User: The target is a c-type cytochrome from Limisphaerales, possibly one domain of a longer protein, and the binder is a nanobody.
Target sequence: MRQSVHMVIGIPPRSWALAVGVALAVSHASLHADGATLFQKNCAPCHGPKGKPNAKMVRLLGVRDLTQSRISEAEIERQILEGRLEGTRQVMPAFKESLKEAEVKALVQHVLGLRRQSR
Starting nanobody: QVQLVESGGGLVQAGGSLTLSCVASGRILDTFNMGWFRQAPGKEREFVAAIFPVNGFLNYADSVKGRFTISRDDAKNTVYLQMNSLKPEETAVYYCAAFDLLDDDDEPEYSDYWGQGTQVTVSS

In silico complex, binder last:
Amino acid sequence: MRQSVHMVIGIPPRSWALAVGVALAVSHASLHADGATLFQKNCAPCHGPKGKPNAKMVRLLGVRDLTQSRISEAEIERQILEGRLEGTRQVMPAFKESLKEAEVKALVQHVLGLRRQSR
Amino acid sequence: QVQLVESGGGLVQAGGSLTLSCVASGRILDTFNMGWFRQAPGKEREFVAAIFPVNGFLNYADSVKGRFTISRDDAKNTVYLQMNSLKPEETAVYYCAAFDLLDDDDEPEYSDYWGQGTQVTVSS
């Protein structure tokens, strides 16, 4: 038994790859939220780049160490969407009107990943 | 390097209003948390208000909430503090501050930038 189609499959990868590459690059940019980039833009100014706030943010807003947090995945998502109050004072902003669902989910996964980093 | 210059201080009667300005040079407001602090004679410097680069988030000391408004104009690289219904006890030097929260060291002096201050005097 001989299959003679192997040569046809291998021939136009360069031309096909260029056309597919352009389309895939556009699709990747449209469909994939980058949790690390979103975290640096939206969260790091208060939480620190690795989820460990400096003493000033702890004192001003009661910002908590995300690397030591044990709140559930659902509660992480709720706090991103709704923010956090301390008494009547908003100490973490709500993001439900400024972030898309996929971006919130990417942030939740990033925050969970901060717990798994040693140190 | 960030340099901060405050202006708008002066003498005002109790119940009056002032607007403080803080013009930044160097790295701009969308990178730093910006705030106003004040120090009365013989007292510790205290927090007044902050504006954060994310989501327009604002925070106020309880003593000024409802009377003071912090805002920013990114085109002018300027942060404002509108102070209404001023009280004599709010007489102080008011400082603008910028602090970089991407530095995870415990409050090192090179992560904080301060202006020289502007005097606000509220007469009874």
Where on the target does the nanobody sit, and how far can the answers be trusted?

Advisor: C-type cytochromes hold their heme through a CXXCH motif, here C43 to H47, and the site surrounds it. One part is the motif with the neighbouring loop, G48 to N54. Another is a helical stretch with K56, M57, R59, L60 and L61. The third is a strand and loop running from R89 to F95, with S98 nearby. The surface is therefore mostly greasy, with lysines and arginines at its edges. The starting nanobody covers it mainly with CDR2 and CDR3. Every structure and every outcome discussed here is computed, not measured, so whether any of these designs really binds is unknown. Residue numbers simply count along each chain as shown.

User: Take the variant with N59D in CDR2 and F99T in CDR3. Is predicted binding to the target preserved, improved, or reduced?

Advisor: Preserved, by prediction, so the running best remains the starting design. N59 packs on the target's L61 and hydrogen-bonds to R89 and to the backbone of Q90. D59 keeps the L61 contact and forms a salt bridge with R89, but loses the bond to Q90. F99 packs on K56, a contact that T99 nearly gives up. Gains and losses may cancel, though the pair can't be separated.

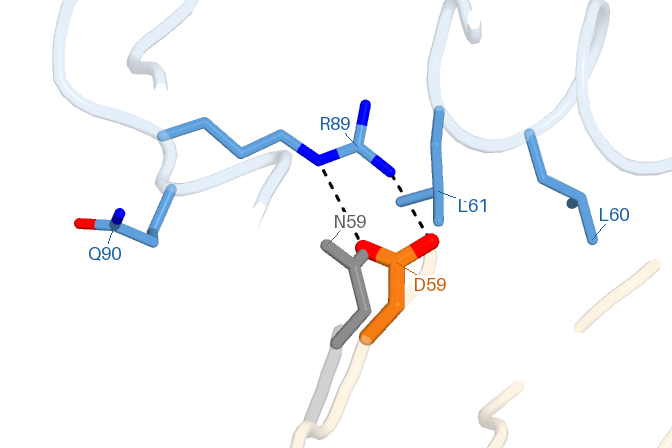
Close-up of N59D, with the old side chain gray, the new one orange and the target's L60, L61, R89 and Q90 blue. These views use one predicted model apiece and draw its polar contacts as dashes; the text counts only contacts that most of the models share.

User: Briefly: N33D in CDR1 with E107D in CDR3, and predicted binding?

Advisor: Impairs it, so neither mutation is kept. The side chain of N33 hydrogen-bonds to the backbone of the target's P45, while E107 has no lasting contact. The variant's placement on the target is too uncertain to read new contacts from. A likely factor is the swap of a neutral amide for a negative charge at position 33, but E107D came with it.

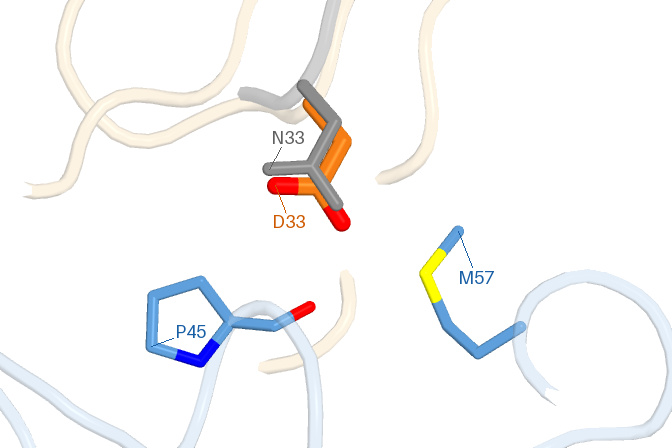
Close-up of N33D near the target's P45 and M57.

User: Does the variant with N55S in CDR2 and D112I in CDR3 bind the target less well than the running best, as predicted?

Advisor: Yes, less well, and the running best stands. N55 hydrogen-bonds to the backbone of A94 and packs on F95; D112 makes a salt bridge with K56. The model gives no trustworthy position for the variant. Isoleucine can't pair with a lysine's charge, and serine is smaller than asparagine, so either mutation could contribute. The prediction doesn't say which matters more.

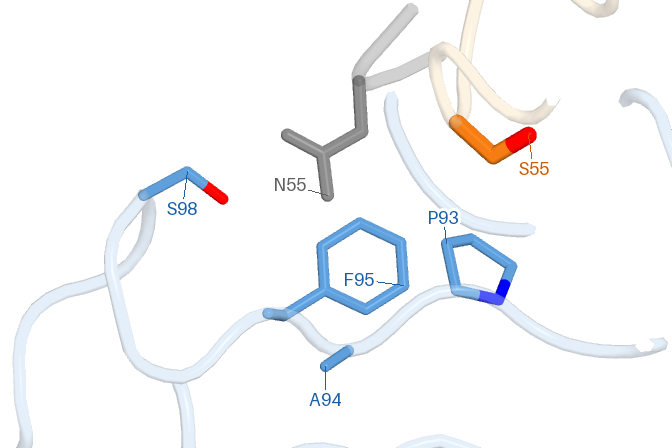
Close-up of N55S, the variant laid onto the earlier design's pose, with the target's P93, A94, F95 and S98.

User: Now F52S alone, in CDR2. Is predicted binding preserved, improved, or reduced?

Advisor: Reduced, by prediction, and F52 stays. In the running best, F52 packs on C46, M57 and L61, joining the heme motif to the helical stretch. With S52 the modelled complex loses its definition. The probable reason is that serine is small and polar, and can't fill the space a phenylalanine ring fills among greasy neighbours. Here the mutation is tested by itself, so the loss belongs to it.

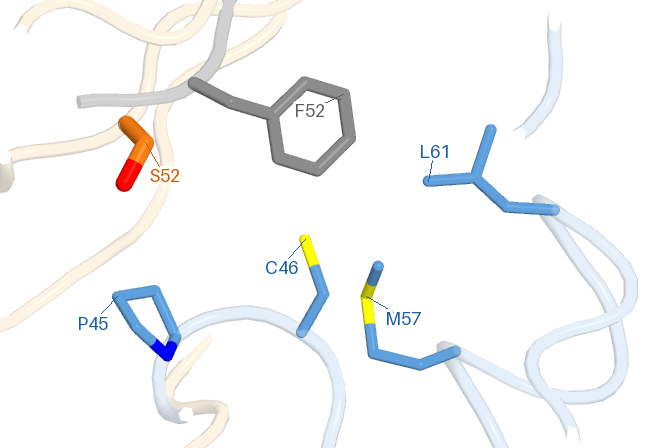
Close-up of F52S with the target's P45, C46, M57 and L61.

User: Briefly: N59G, again in CDR2, and predicted binding?

Advisor: Impairs it, and N59 is retained. N59 packs on L61 and bonds to both R89 and the backbone of Q90. Glycine has no side chain to do any of this, which probably explains the loss. The variant's pose is also unreliable. Aspartate at this position, tested alongside F99T, still reached L61 and R89.

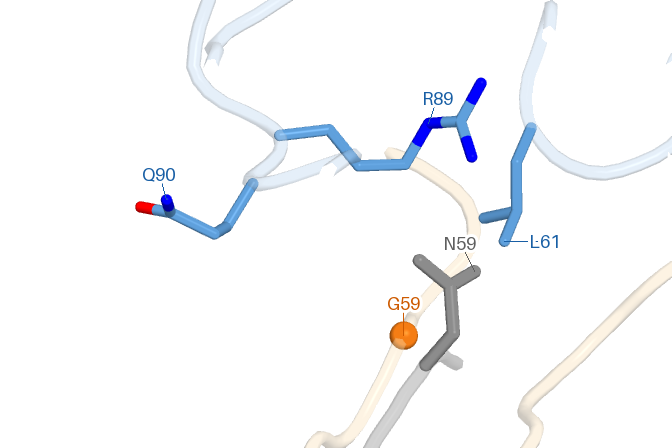
Close-up of N59G with the target's L61, R89 and Q90.

User: Does the D104Q variant, changed in CDR3, bind the target less well than the running best in the prediction?

Advisor: No, about equally well, so the running best doesn't change. D104 only grazes the lysines K50 and K52, and Q104 only grazes P49. Elsewhere, L101 gains packing on C46. Little seems to depend on this side chain in either form, which would fit the flat result.

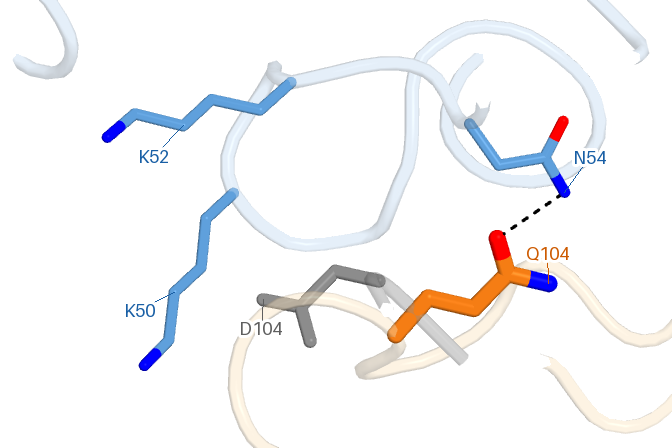
Close-up of D104Q with the target's K50, K52 and N54.

User: Next is a variant with four mutations: L58T in CDR2, and D104W, P108D and Y110E in CDR3. Is predicted binding preserved, improved, or reduced?

Advisor: Improved, by prediction, and all four mutations carry forward into a new running best. The visible change is at position 104. W104 packs on P45, C46, G48, P49, P53, N54 and M57, and hydrogen-bonds to the backbone of K52. Positions 58, 108 and 110 have no lasting contact before or after. Two older contacts go: N55's bond to the backbone of A94 and L101's packing on M57. Tryptophan's large aromatic surface is the likeliest source of the gain, but no variant isolates it.

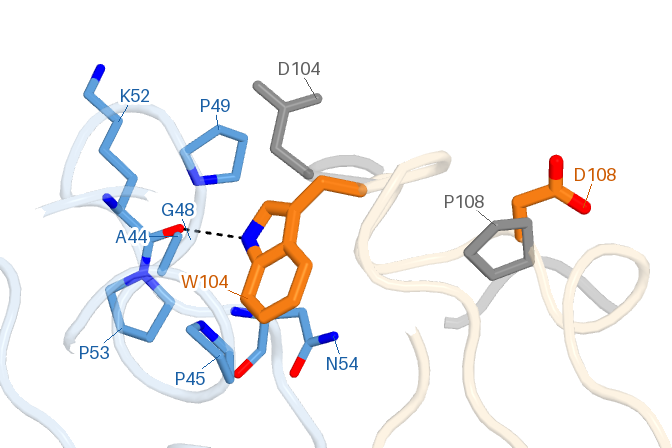
Close-up of D104W and P108D with the target's A44, P45, G48, P49, K52, P53 and N54.

User: Briefly: D106N, in CDR3, and predicted binding?

Advisor: No real effect, so D106 stays. D106 packs on the target's N54, whereas N106 just brushes K56. The two side chains are similar in size, and the prediction seems indifferent to the lost charge.

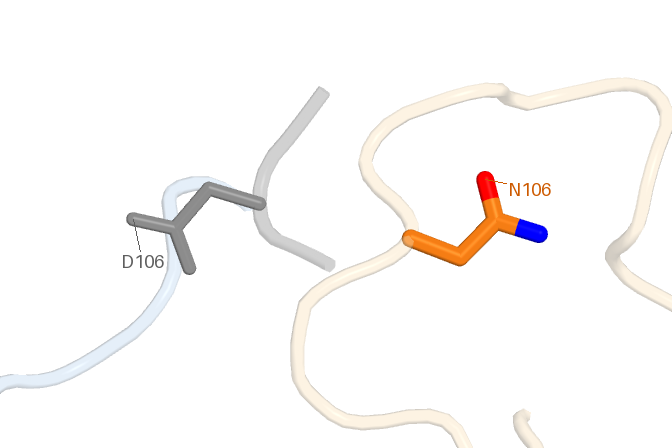
Close-up of D106N, the old binder laid onto the new pose, with no target residue close enough to be drawn.

User: Does the variant with N33D in CDR1, F52D and V54I in CDR2, and L101P in CDR3 bind the target less well than the running best, as predicted?

Advisor: Yes, far less well, and none of the four is adopted. The mutations strike several contacts at once: N33's bond to the backbone of P45, F52's packing on C46, M57 and L61, V54's on N42, P45 and F95, and L101's on P45. No dependable pose remains. Putting a charged aspartate where F52 meets greasy residues is a plausible cause, but the shares can't be divided.

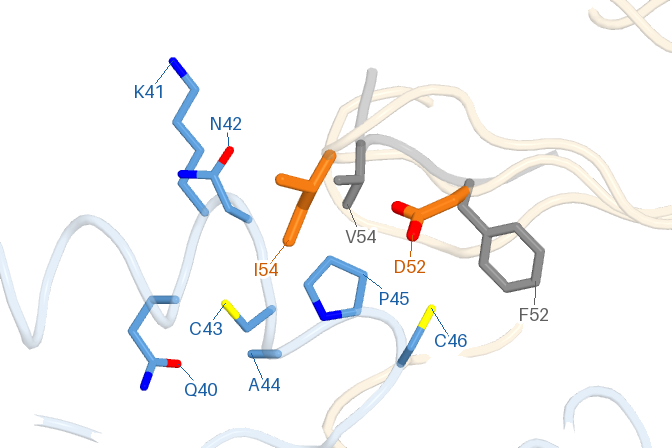
Close-up of V54I and F52D, the variant laid onto the earlier design's pose, with the target's Q40, K41, N42, C43, A44, P45 and C46.

User: Consider A50V, F52P and F57H in CDR2 together with E109L in CDR3. Is predicted binding preserved, improved, or reduced?

Advisor: Strongly reduced, by prediction, and the running best is unchanged. Two phenylalanines go at once: F52, and F57, which packs on L61 and on the strand from Q90 to P93. A50 has no lasting contact, and E109 is only marginally near K56. The variant's pose can't be trusted. Neither proline nor histidine offers phenylalanine's greasy ring, which may be the main problem, though four mutations are mixed here.

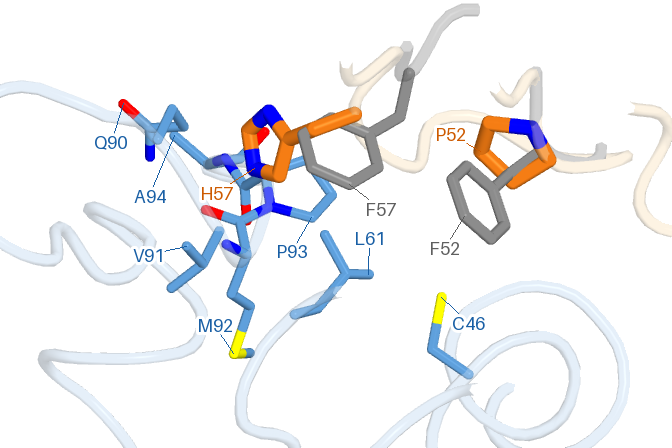
Close-up of F57H and F52P, the variant laid onto the earlier design's pose, with the target's C46, L61, Q90, V91, M92, P93 and A94.

User: Briefly: N59Y and predicted binding?

Advisor: Improves it, by a wide margin, and Y59 joins the running best. N59 packs on L61 and hydrogen-bonds to R89. Y59 keeps both contacts and adds packing on L60 and on R89 itself. Tyrosine probably suits this spot because its ring covers the leucines while its hydroxyl can still serve the arginine. As a single mutation, N59Y earns the credit.

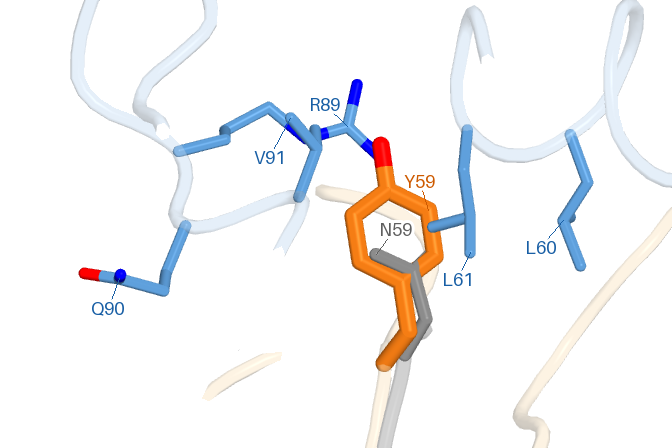
Close-up of N59Y with the target's L60, L61, R89, Q90 and V91.

User: Does the variant with I28T in CDR1 and F99Y in CDR3 bind the target less well than the running best, by prediction?

Advisor: No, it binds far better, and both mutations are carried forward. F99 packs on K56; Y99 keeps that and gains a hydrogen bond to N54, something phenylalanine's side chain can't make. Position 28 touches nothing steadily in either form. Y99 is thus the likelier contributor, though the two weren't separated. The gain comes even though D112 loses its salt bridge with K56.

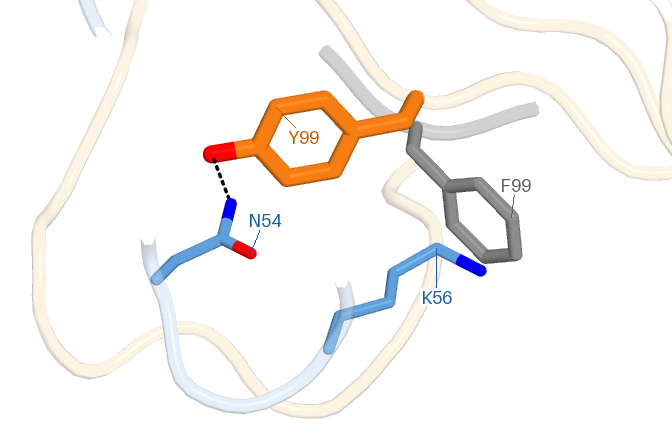
Close-up of F99Y with the target's N54 and K56.

User: What about F57Y, in CDR2: is predicted binding preserved, improved, or reduced?

Advisor: Preserved, by prediction, so F57 remains. F57 packs on Q90, V91 and P93. Y57 still packs on P93 and hydrogen-bonds to the backbones of Q90 and V91. Y59 also gains packing on V91, and D112 recovers its salt bridge with K56. Keeping an aromatic ring may be why the change is tolerated; the contacts don't explain why the additions bring no benefit.

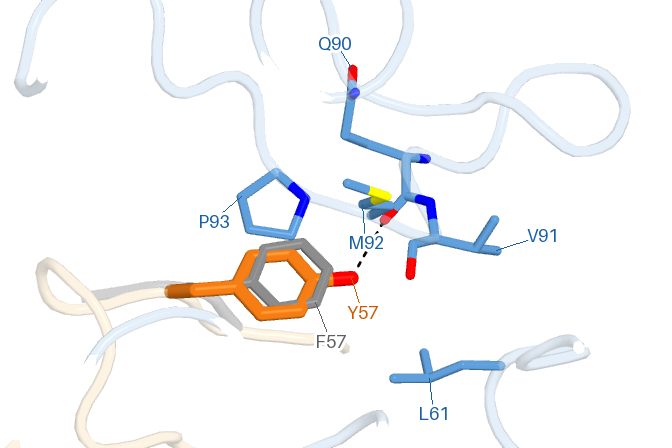
Close-up of F57Y with the target's L61, Q90, V91, M92 and P93.

User: Briefly: E109D, in CDR3, and predicted binding?

Advisor: No clear effect, and the running best holds. E109 hydrogen-bonds to R59 through its backbone. D109 instead packs on A55 and K56 and forms a salt bridge with R59. Both residues are acidic, which may be why the swap is tolerated, but the contacts don't show why the new salt bridge adds nothing.

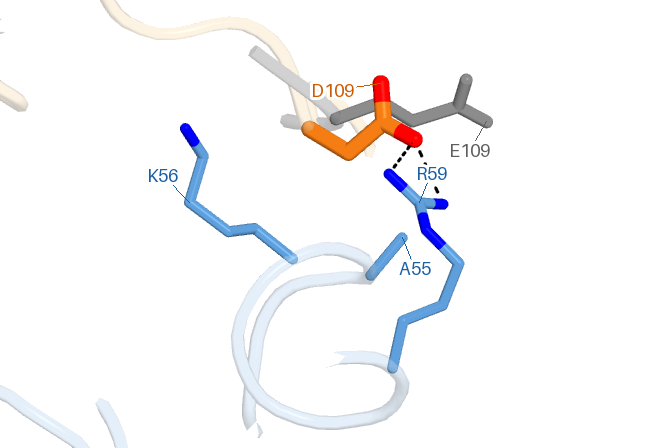
Close-up of E109D with the target's A55, K56 and R59.

User: Does the variant with N33Q in CDR1, F52Y and F57M in CDR2, and S111D in CDR3 bind the target less well than the running best, as predicted?

Advisor: Yes, far less well, and all four are dropped. N33's bond to the backbone of P45 and the packing of F52 and F57 are all disturbed together, while S111 merely skims K56. The model finds no reliable arrangement. Methionine is greasy but lacks a ring, and tyrosine brings a polar hydroxyl to F52's greasy surroundings. Either could hurt, but the result doesn't single one out.

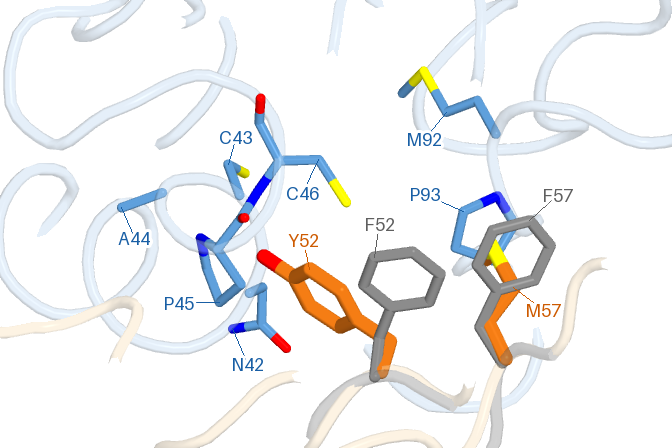
Close-up of F52Y and F57M, the variant laid onto the earlier design's pose, with the target's N42, C43, A44, P45, C46, M92 and P93.

User: Take P53G in CDR2 with D105Y in CDR3. Is predicted binding preserved, improved, or reduced?

Advisor: Sharply reduced, by prediction, and neither mutation is kept. P53 packs on the target's P45, and G53 has no side chain to replace that contact. D105 lies at the fringe near N54, and Y105 finds no steady partner. D112 regains its salt bridge with K56, yet the variant still falls well behind. The lost proline contact may matter, but it looks small for so large a drop.

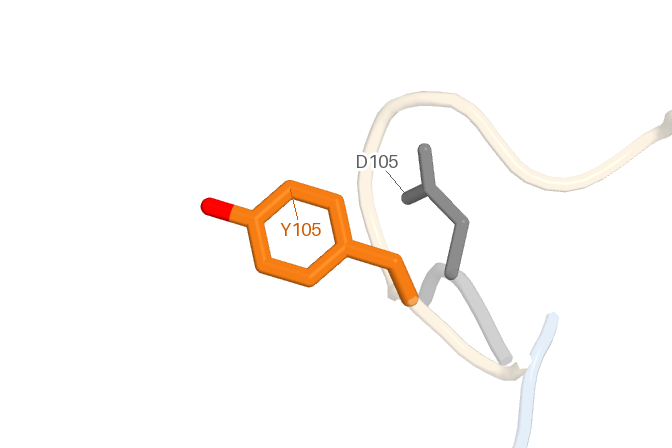
Close-up of D105Y, with no target residue close enough to be drawn.

User: Briefly: F57V and predicted binding?

Advisor: Impairs it, severely, so F57 stays. V57 keeps packing on P93 but loses Q90 and V91. Y59 shifts towards V91 and leaves L60, and two framework contacts with R89 vanish: the backbone hydrogen bond from Y60 and the salt bridge from D62. Valine is greasy but small and has no ring, so it probably leaves this strand poorly covered.

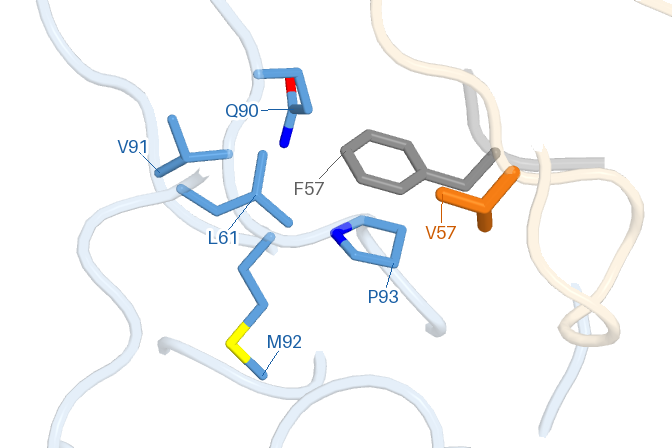
Close-up of F57V with the target's L61, Q90, V91, M92 and P93.

User: Which design is the overall best, then?

Advisor: It is the variant that added I28T and F99Y, which also carries L58T, D104W, P108D, Y110E and N59Y. Its binding is predicted to be far better than the starting design's.
Final nanobody: QVQLVESGGGLVQAGGSLTLSCVASGRTLDTFNMGWFRQAPGKEREFVAAIFPVNGFTYYADSVKGRFTISRDDAKNTVYLQMNSLKPEETAVYYCAAYDLLDWDDEDEESDYWGQGTQVTVSS

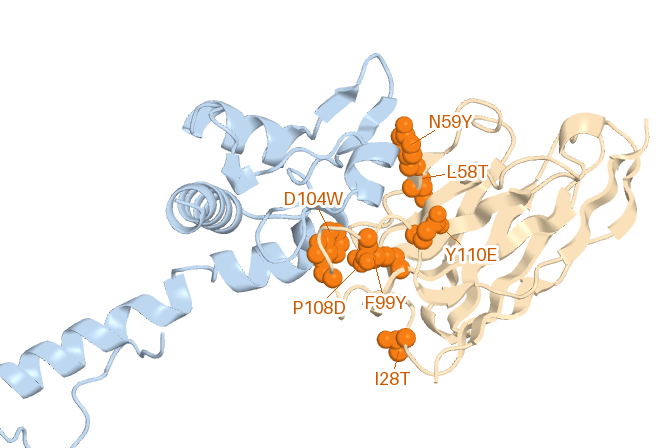
The whole final complex, target pale blue and binder pale orange, with side chains that differ from the start as orange spheres.

User: So what does this target want from a binder?

Advisor: The predictions favor an aromatic CDR2. Position 52 wants phenylalanine against C46, M57 and L61: serine alone weakens the design, and aspartate, proline and tyrosine appear only in failing combinations. Position 57 wants an aromatic ring along Q90 to P93; tyrosine serves as well as phenylalanine, while valine is costly. Position 59 favors tyrosine, which covers L60 and L61 and engages R89; glycine is poor there.

In CDR3, tryptophan at 104 appears valuable across the heme motif and its loop, and tyrosine at 99 appears to suit N54 and K56, though both arrived with other mutations. N33 and P53, both facing P45, are best left alone, again with that doubt. Positions 106 and 109 tolerate close relatives of their acidic residues. The D112 salt bridge with K56 looks dispensable, since the final design lacks it. What to avoid, above all, is putting small or charged side chains where the greasy surface calls for a ring.